Designing a nanobody against a proteasome subunit surface, one change at a time

The target is human proteasome subunit alpha type-1, one of the subunits that form the outer rings of the proteasome's barrel-shaped core. The binder is a nanobody, a single antibody domain that reaches its target mainly through three loops, CDR1, CDR2 and CDR3. The chemical problem is that the site is mixed. Greasy side chains (leucine, proline, phenylalanine and the ring of a tyrosine) lie close to several acidic ones, on a surface built from helices, a strand and a loop. A binder has to cover the greasy parts without burying polar groups unpaired, and it has to answer the negative charge. Every structure and every effect on binding described here is the output of a prediction model, not the result of a laboratory experiment.

Target sequence: MFRNQYDNDVTVWSPQGRIHQIEYAMEAVKQGSATVGLKSKTHAVLVALKRAQSELAAHQKKILHVDNHIGISIAGLTADARLLCNFMRQECLDSRFVFDRPLPVSRLVSLIGSKTQIPTQRYGRRPYGVGLLIAGYDDMGPHIFQTCPSANYFDCRAMSIGARSQSARTYLERHMSEFMECNLNELVKHGLRALRETLPAEQDLTTKNVSIGIVGKDLEFTIYDDDDVSPFLEGLEERPQRKAQPAQPADEPAEKADEPMEH

Starting nanobody sequence: QVQLQESGGGLVQPGGSLRLSCAASGSISRFSILGWYRQPPGKQREWVATILKGDILLYADSVKGRFAISRDNAKNTVYLQMNDLKPEDTAVYYCNARNKEEDSWGQGTQVTVSS

Structure prediction before any mutation:
């Protein structure tokens, strides 16, 4: 007869096993396609690389609508992203029904932290293998938050997660002082330039490989995909020839942790 | 496909103004992209201005601050107000309306900026 340790011992866990599970979840985020979030005093913007599986397959959704004032971008396991997105949508609906008010962005992020903390503390449960960038607009203005599989979260002026996101973060850090006074078009261009830093030097952004999400005072969270991104790309300057990033095939939209997702 | 007809072009002196209109045969509210392009003599067509869903307005650097795109959904019309015109603005101007199923173009209207 096989006897599982879970059947009789609900309190025993290995610190080394938990550390490895969190590390695996963090690695799933790093394997995900890159995404960038940044804000000005008026808008919050998400830009994300999409993985194209084939010319016959539906495009992978990397930016998700949560509520009229909140959207997210994801890096990591799409099944886990779907679970968290459904949780976030429910919390936003509950806020509107109970208080007749949109859920404040910082409150939603706190709820995500509590939700994702449970599997990091329980033997036999794995952490969520997804990182989020959250863009929203509420009474306190525009917001960008990052959430991690560790259940940590950060209030950000700008951030990038996913594959080669350090290259994007380097761009964001260099230009951080410019964002607050940007108009929307300038802000989106900065997001796209940061995202472009995560690509090999010989590649560029296309209508097939990028998605954009925008929210602001007079703009409910809106997703621009496919042909809708082309005006943003047409206004973007050609990529500089001088590269500073390694040339690796893994930068192409072939992340192992990202799966197509339909809603 | 919707039929688009531009009007309002003509000859104008440098520094002058023109307002282009693009009348559509049907509803323009169903398009996620409404825009203006131009083709200068002997050159390729180039982008000028766009209205995106959510009423985001985008302009080429060469026209920013001088041109204004707008629309009137009740009249099914897209406008391009062109101020402080320069000889470089001489072109045939085309209206465009796009969504996932449709990419429609007008026949164009000539704008000439010359003394």
């Amino acid at each position: 007869m096989f006897r599982n340790q879970y059947d009789n011992d609900v309190t025993v866990w290995s610190p080394q096993g938990r550390i490895h599970q969190i590390e695996y979840a963090m690695e799933a985020v790093k394997q995900g396609s890159a995404t960038v979030g940044l804000k000005s005093k008026t808008h919050a913007v998400l830009v994300a690389l999409k993985r194209a599986q084939s010319e016959l397959a539906a495009h992978q959704k990397k930016i998700l609508h949560v509520d009229n004032h909140i959207g997210i971008s994801i890096a990591g396991l799409t099944a886990d992203a779907r679970l968290l997105c459904n949780f976030m949508r429910q919390e936003c609906l509950d806020s509107r029904f109970v208080f007749d008010r949109p859920l404040p962005v910082s409150r939603l992020v706190s709820l995500i932290g509590s939700k994702t903390q449970i599997p990091t503390q329980r033997y036999g449960r794995r952490p969520y293998g997804v990182g989020l960038l959250i863009a929203g607009y509420d009474d306190m203005g525009p917001h960008i938050f990052q959430t991690c599989p560790s259940a940590n979260y950060f209030d950000c002026r700008a951030m990038s997660i996913g594959a080669r996101s350090q290259s994007a973060r380097t761009y964001l850090e260099r230009h951080m002082s410019e964002f607050m006074e940007c108009n929307l078009n300038e802000l989106v261009k900065h997001g796209l330039r940061a995202l472009r830093e995560t690509l090999p030097a010989e590649q560029d952004l296309t209508t097939k490989n990028v998605s954009i999400g925008i929210v602001g005072k007079d703009l409910e969270f809106t997703i621009y995909d496919d042909d809708d991104v082309s005006p943003f790309l047409e206004g973007l300057e050609e990529r500089p020839q001088r590269k500073a990033q390694p040339a690796q095939p893994a930068d192409e939209p072939a992340e192992k942790a990202d799966e197509p997702m339909e809603h | 496909q919707v039929q688009l007809q531009e009007s309002g072009g003509g000859l104008v002196q440098p520094g002058g103004s023109l307002r282009l209109s693009c009348a559509a045969s049907g509803s323009i509210s169903r398009f996620s992209i409404l825009g203006w392009y131009r083709q200068p003599p002997g050159k390729q067509r180039e982008w000028v201005a766009t209205i995106l869903k959510g009423d985001i307005l985008l302009y080429a650097d060469s026209v920013k601050g001088r041109f204004a795109i707008s629309r009137d959904n009740a009249k099914n019309t897209v406008y391009l107000q062109m101020n402080d015109l320069k000889p470089e603005d001489t072109a045939v101007y085309y209206c465009n309306a796009r969504n996932k199923e449709e990419d429609s173009w007008g026949q164009g209207t000539q704008v000439t900026v010359s003394s």

Residues are numbered sequentially along each chain, so the nanobody numbers do not follow an antibody numbering scheme.

In the starting model, CDR2 does most of the work. Binder Leu52 packs against target Tyr224, Pro231 and Phe232, and binder Leu58 against target Asn185, Pro231 and Phe232. Binder Ile56 sits among target Leu184, Leu219 and Tyr224, while binder Thr50 touches target Pro231. Binder Lys53 forms a salt bridge with target Asp228, packs on Thr222 and Tyr224, and hydrogen-bonds along the target strand at Ile223 and Tyr224. From CDR1, binder Ser32 hydrogen-bonds to target Asp228 and binder Ile33 packs on Pro231. From CDR3, binder Arg98 hydrogen-bonds to target Ser230. This design is the first baseline. Each variant below is built on the baseline of the moment and compared with it.

The first variant is p.Ile33Leu, in CDR1. Binding to the target is what is examined, and the predicted result is a loss relative to the baseline. Isoleucine and leucine are equally greasy and equal in atom count, differing only in where the chain branches. Both pack on target Pro231 in the models, so the listed contacts do not explain the loss. The baseline keeps Ile33.

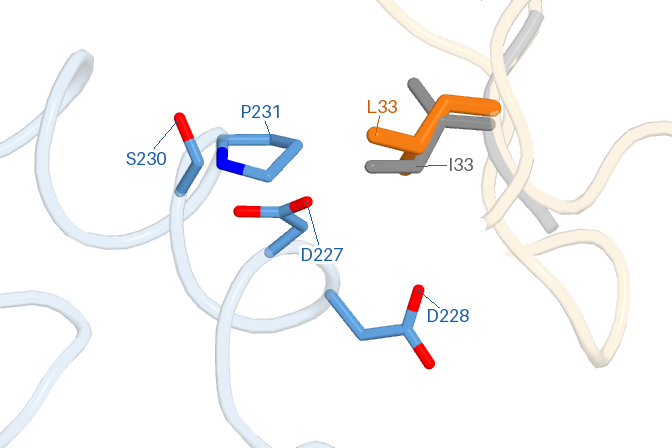
Close-up of p.Ile33Leu near target Asp228 and Pro231, with the old side chain in gray, the new one in orange and the target's residues in blue. Throughout, dashed lines are the polar contacts of just the one model drawn; the text counts only contacts that most of the models share.

Next comes p.Ile56Val, in CDR2. Predicted binding with this change improves. Binder Ile56 packs on target Leu184, Leu219 and Tyr224; the shorter valine keeps the two leucines and gives up the tyrosine. A plausible reading is that a slightly smaller greasy side chain suits this spot better, even with fewer neighbors. The change is carried forward, and the baseline now has Val56.

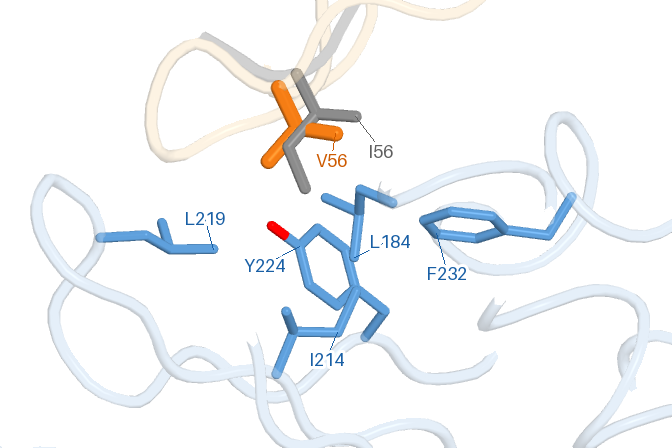
Close-up of p.Ile56Val near target Leu184, Leu219 and Tyr224.

The next variant is p.Gly54Trp, also in CDR2. The complex between the target and this variant is predicted to bind far less tightly than the baseline. Binder Gly54 makes only a marginal contact with target Leu219. Tryptophan replaces the smallest residue with the largest, and its bulk may be hard to fit so close to the target. The model gives no reliable placement for the variant, so its new contacts cannot be read. Gly54 stays.

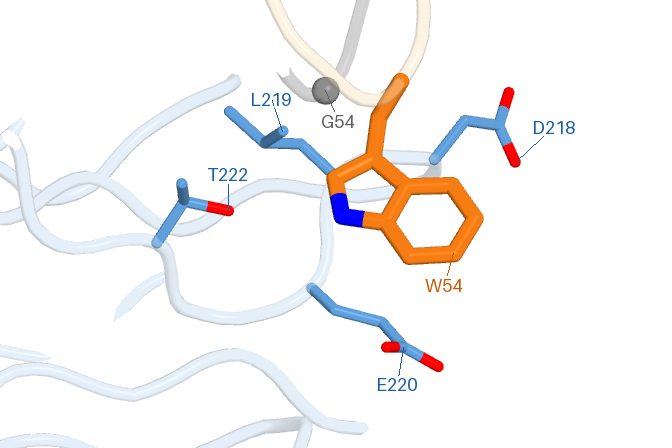
Close-up of p.Gly54Trp near target Leu219, Glu220 and Thr222.

Two changes come together in p.Ser32Val + p.Lys53Arg, one in CDR1 and one in CDR2. With both in place, the binder is predicted to underperform the baseline by a wide margin. In the baseline, both residues engage target Asp228, Ser32 by a hydrogen bond and Lys53 by a salt bridge. Valine cannot make a side-chain hydrogen bond, whereas arginine keeps the positive charge. The loss of the serine is therefore the easier suspect, but this pair cannot divide the blame, and the variant's own interface is not modelled with confidence. The baseline is unchanged.

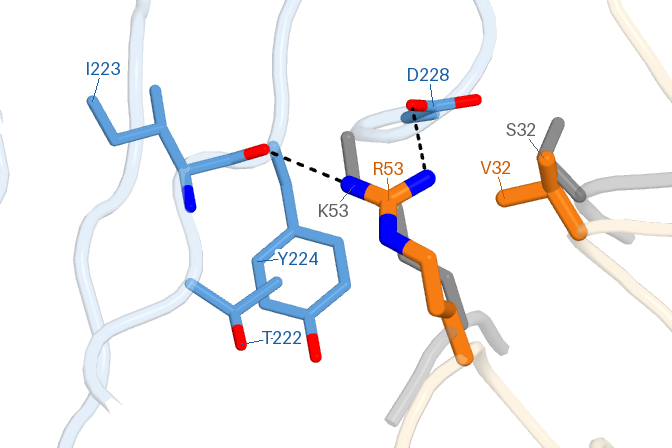
Close-up of p.Ser32Val + p.Lys53Arg near target Thr222, Ile223, Tyr224 and Asp228.

Another pair follows, p.Leu52Arg + p.Gly54Thr, both in CDR2. Once they are introduced, the binder is predicted to become a much weaker one. Binder Leu52 lies against target Tyr224, Pro231 and Phe232, a largely greasy neighborhood, while Gly54 only grazes Leu219. Arginine puts a charge where the leucine was buried against those side chains, which probably costs binding. The threonine's share remains unknown, and the predicted pose is too uncertain to show what replaces the old contacts. Both original residues remain.

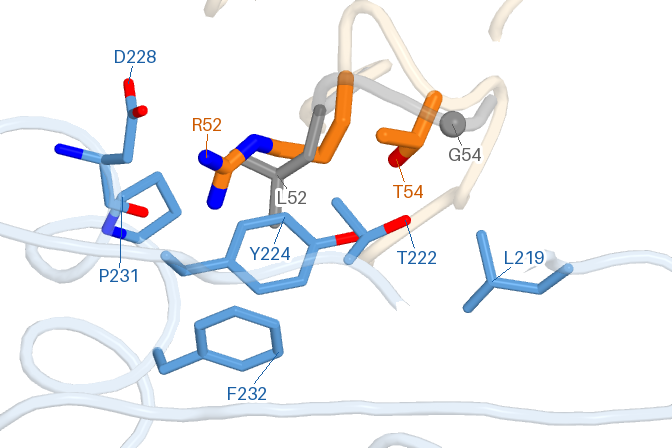
Close-up of p.Leu52Arg + p.Gly54Thr, with the variant laid onto the earlier design's pose, near target Leu219, Tyr224, Pro231 and Phe232.

The variant p.Thr50Asn alters the start of CDR2. Binding to the target is again what is examined, and the predicted result is a gain over the baseline. Threonine packs on target Pro231, and asparagine, also polar and uncharged, touches that proline only lightly in this model. The visible contact shrinks while the prediction improves, so the contacts do not account for the gain. The change is carried forward: the baseline now has Asn50 and Val56.

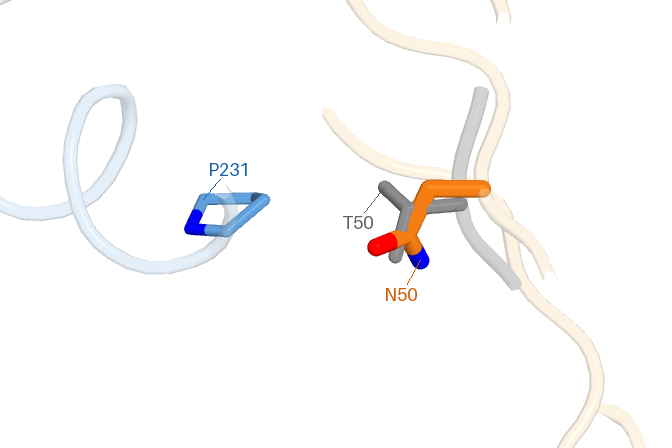
Close-up of p.Thr50Asn near target Pro231.

The next pair is p.Gly54Leu + p.Leu58Glu, again within CDR2. Predicted binding with these changes worsens greatly. Binder Leu58 packs on target Asn185 and Phe232 in the current baseline, while Gly54 has little contact with Leu219. Glutamate places a negative charge against the phenylalanine, in a region that already holds several target acids, and that is a likely source of trouble. Still, the leucine at 54 changes at the same time, and no trustworthy pose separates the two effects. The baseline stands.

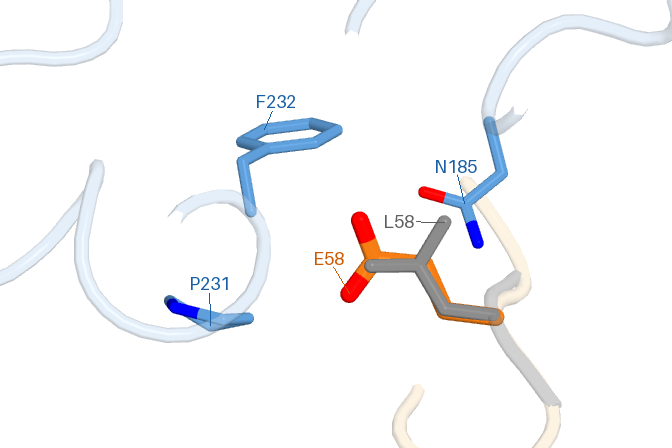
Close-up of p.Gly54Leu + p.Leu58Glu, showing the glutamate at 58 with the variant laid onto the earlier design's pose, near target Asn185, Pro231 and Phe232.

The variant p.Gly54Arg returns to position 54 alone. The complex between the target and this variant is predicted to bind about as tightly as the baseline. Where glycine scarcely meets Leu219, arginine packs on target Leu219 and Thr222 and forms a salt bridge with target Glu220. The added contacts bring no predicted net gain; perhaps the cost of ordering a long, flexible side chain offsets them. The change is not carried forward, and Gly54 remains.

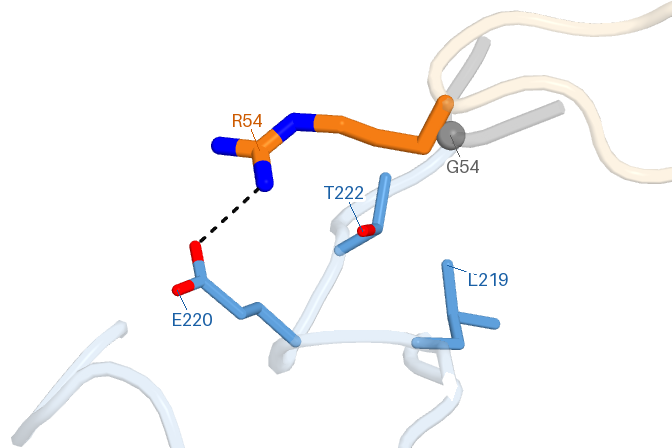
Close-up of p.Gly54Arg near target Leu219, Glu220 and Thr222.

Here p.Ser32Val is tried by itself in CDR1. With it in place, the binder is predicted to underperform the baseline by a wide margin. Serine hydrogen-bonds to target Asp228, and valine, similar in size but nonpolar, has no side-chain group to do so. Losing a partner for that acid is the likely reason, though the variant's pose is too uncertain to confirm it. The result also shows that the valine alone is enough for a large predicted loss, while the effect of arginine at 53 stays unresolved. Ser32 stays.

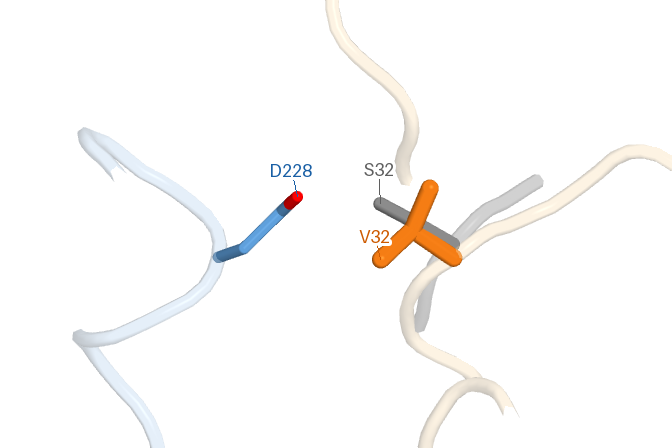
Close-up of p.Ser32Val near target Asp228.

The variant p.Leu58Ala trims a CDR2 side chain. Once it is introduced, the binder is predicted to become a much weaker one. Leucine packs on target Asn185 and Phe232; alanine keeps only a faint contact with Asn185 and loses the phenylalanine. The likely reason is simple: alanine is greasy but too short to fill the space. Leu58 is retained.

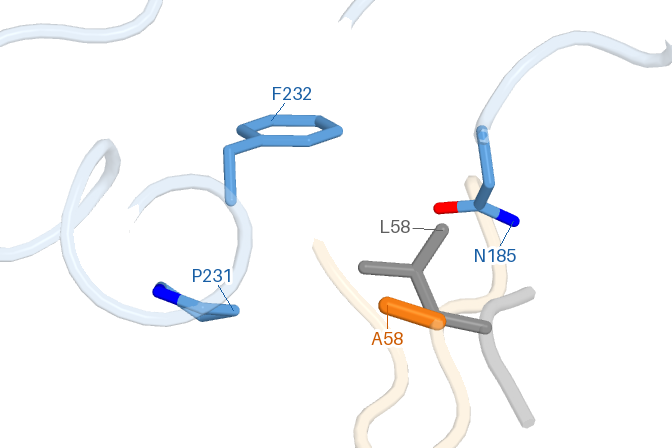
Close-up of p.Leu58Ala near target Asn185, Pro231 and Phe232.

In CDR3, the variant is p.Arg98Lys. Binding to the target is examined once more, and the predicted result is near parity with the baseline. Arginine hydrogen-bonds to target Ser230 and forms a salt bridge with target Glu234. Lysine gives up both and packs on target Asp227 instead. Both side chains are positive and the surroundings are acidic, which may be why one can stand in for the other. The change is not adopted, and Arg98 remains.

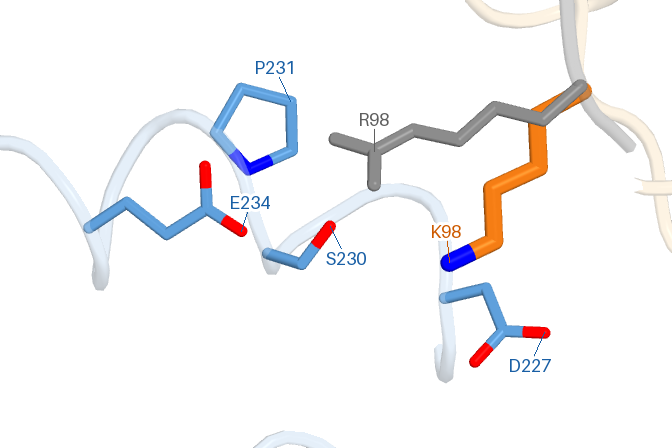
Close-up of p.Arg98Lys near target Asp227, Ser230 and Glu234.

Position 56 is visited again with p.Val56Ser. Predicted binding with this change worsens greatly. Valine packs on target Leu184 and Leu219. Serine is a little smaller and carries a hydroxyl, a poor match for two leucines, and this polarity probably explains much of the loss. No dependable pose shows where the serine goes. Val56 stays.

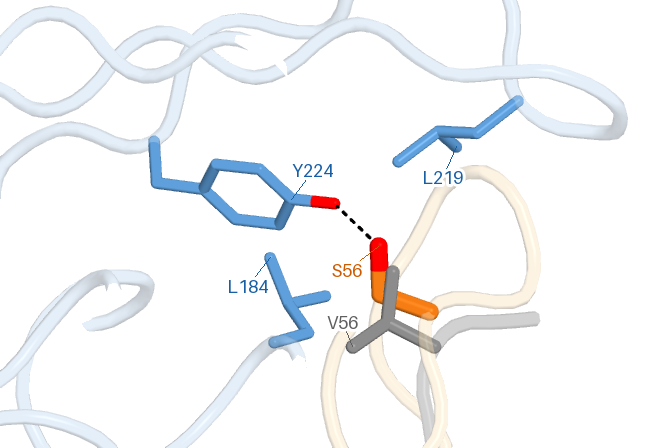
Close-up of p.Val56Ser near target Leu184, Leu219 and Tyr224.

The same position then receives a charge in p.Val56Glu. The complex between the target and this variant is predicted to bind far less tightly than the baseline. The contacts at stake are the same, target Leu184 and Leu219, and neither can pair with a negative charge. Burying glutamate there would be expected to be costly, although the variant's interface is not confidently predicted. The baseline is unchanged.

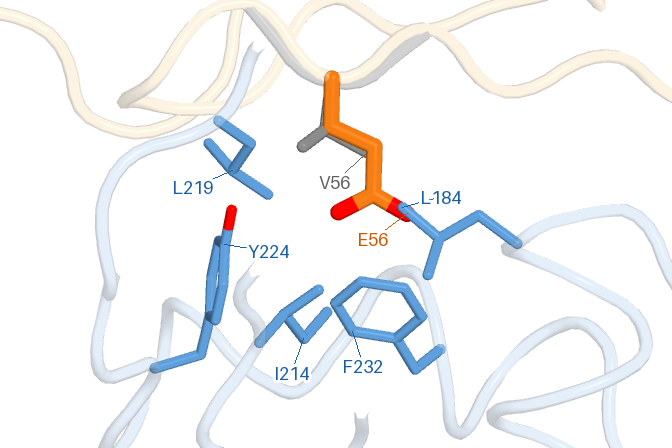
Close-up of p.Val56Glu, with the variant laid onto the earlier design's pose, near target Leu184, Leu219 and Tyr224.

Two changes seen earlier one at a time now meet in p.Ile33Leu + p.Arg98Lys, joining CDR1 and CDR3. With both in place, the binder is predicted to outperform the baseline. Leu33 packs on target Asp228 as well as Pro231, where isoleucine meets only the proline. Lys98 exchanges arginine's links to Ser230 and Glu234 for packing and a salt bridge with target Asp227, and binder Trp47, in the framework, now packs on Glu234. Lysine alone gives near parity on this same baseline, so the gain appears to need the leucine too. Leucine alone was a predicted loss, but on the starting design, so whether it needs the lysine or the newer background is open. Both changes are carried forward, and the baseline now has Leu33, Asn50, Val56 and Lys98.

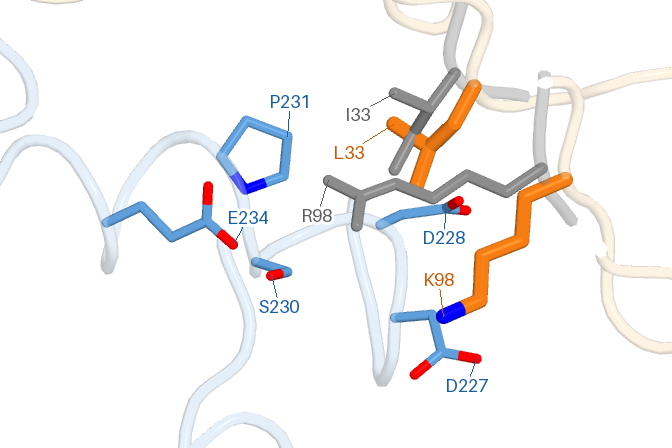
Close-up of p.Ile33Leu + p.Arg98Lys near target Asp227, Asp228, Pro231 and Glu234.

The variant p.Leu58Phe enlarges the CDR2 side chain that was trimmed before. Once it is introduced, the binder is predicted to become a much weaker one. Leucine packs on target Asn185, Pro231 and Phe232. Phenylalanine is also greasy but bulkier, and the likely problem is room rather than polarity. Its pose is not reliable enough to show a clash. Leu58 stays.

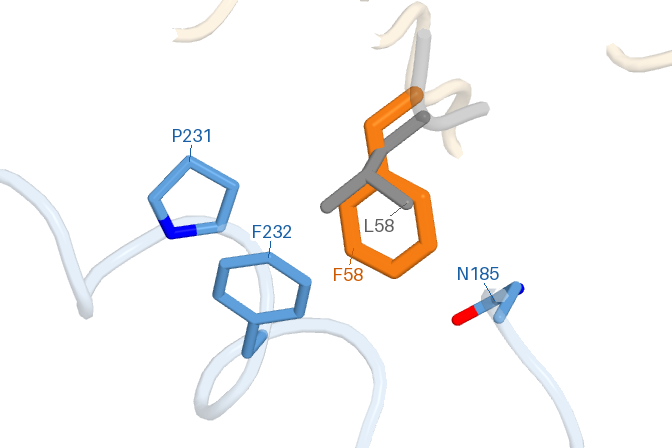
Close-up of p.Leu58Phe near target Asn185, Pro231 and Phe232.

The variant p.Asn50Asp differs from the baseline by little more than a charge. Binding to the target is what is examined, and the predicted result is a large loss relative to the baseline. Asparagine packs on target Pro231, while aspartate hardly reaches it. Elsewhere, binder Trp47 loses its packing on target Glu234, and binder Lys98 its salt bridge with target Asp227. A new negative charge facing an acidic surface is a reasonable explanation. Asn50 is kept.

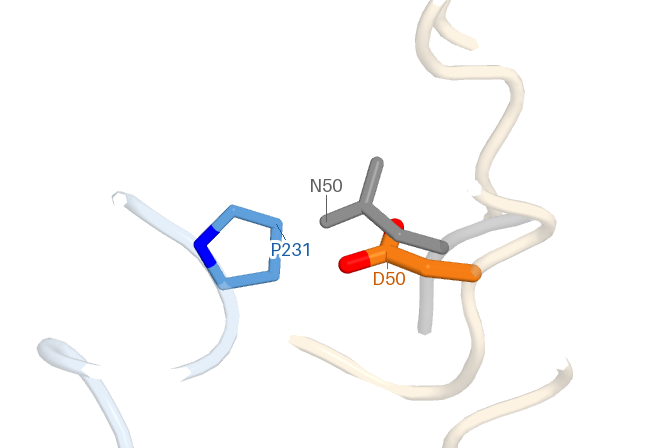
Close-up of p.Asn50Asp near target Pro231.

The variant p.Leu52Asp tests a charge in the middle of CDR2. Predicted binding with this change worsens greatly. Leucine packs on target Tyr224, Pro231 and Phe232; aspartate is shorter and negative, so it can neither fill that greasy space nor suit the acids nearby. That is an inference, since the model does not settle on a pose. The baseline keeps Leu52.

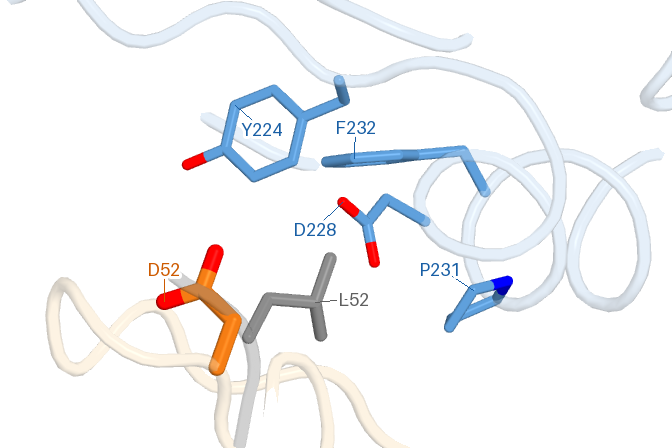
Close-up of p.Leu52Asp, with the variant laid onto the earlier design's pose, near target Tyr224, Asp228, Pro231 and Phe232.

The best design overall is therefore the one carrying p.Ile33Leu + p.Thr50Asn + p.Ile56Val + p.Arg98Lys, and it is predicted to bind far better than the starting nanobody.

Final nanobody sequence: QVQLQESGGGLVQPGGSLRLSCAASGSISRFSLLGWYRQPPGKQREWVANILKGDVLLYADSVKGRFAISRDNAKNTVYLQMNDLKPEDTAVYYCNAKNKEEDSWGQGTQVTVSS

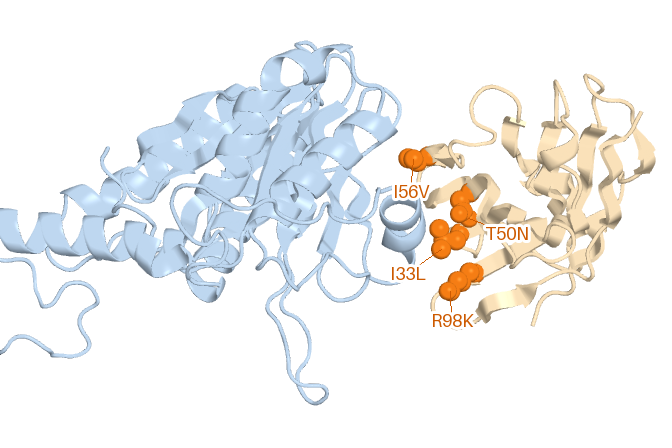
The whole final complex, with the target in pale blue, the binder in pale orange, and the side chains that differ from the start as orange spheres.

What does this target want from a binder? The predictions favor a greasy CDR2 core of fitted size. Leucine is favored at 58, where alanine seems too small and phenylalanine too large. Leucine is also favored at 52: aspartate fails there alone, and arginine fails in company with another change. At 56 the predictions favor valine over isoleucine, and strongly disfavor serine and glutamate.

Around that core, the target's acids call for polar or positive partners. Ser32 is worth keeping for Asp228. Lys53 has the richest set of contacts, but its only replacement came paired with a harmful change, so its importance is inferred rather than tested. Position 98 accepts arginine or lysine, with lysine favored alongside Leu33. At 50, neutral asparagine is favored and aspartate is not.

Position 54 does best left small or, at no predicted gain, given an arginine; tryptophan is strongly disfavored, and threonine and leucine were never tested there alone. Above all, the predictions advise against placing negative charge on the binder's side of this interface, and against judging a change by its contacts alone.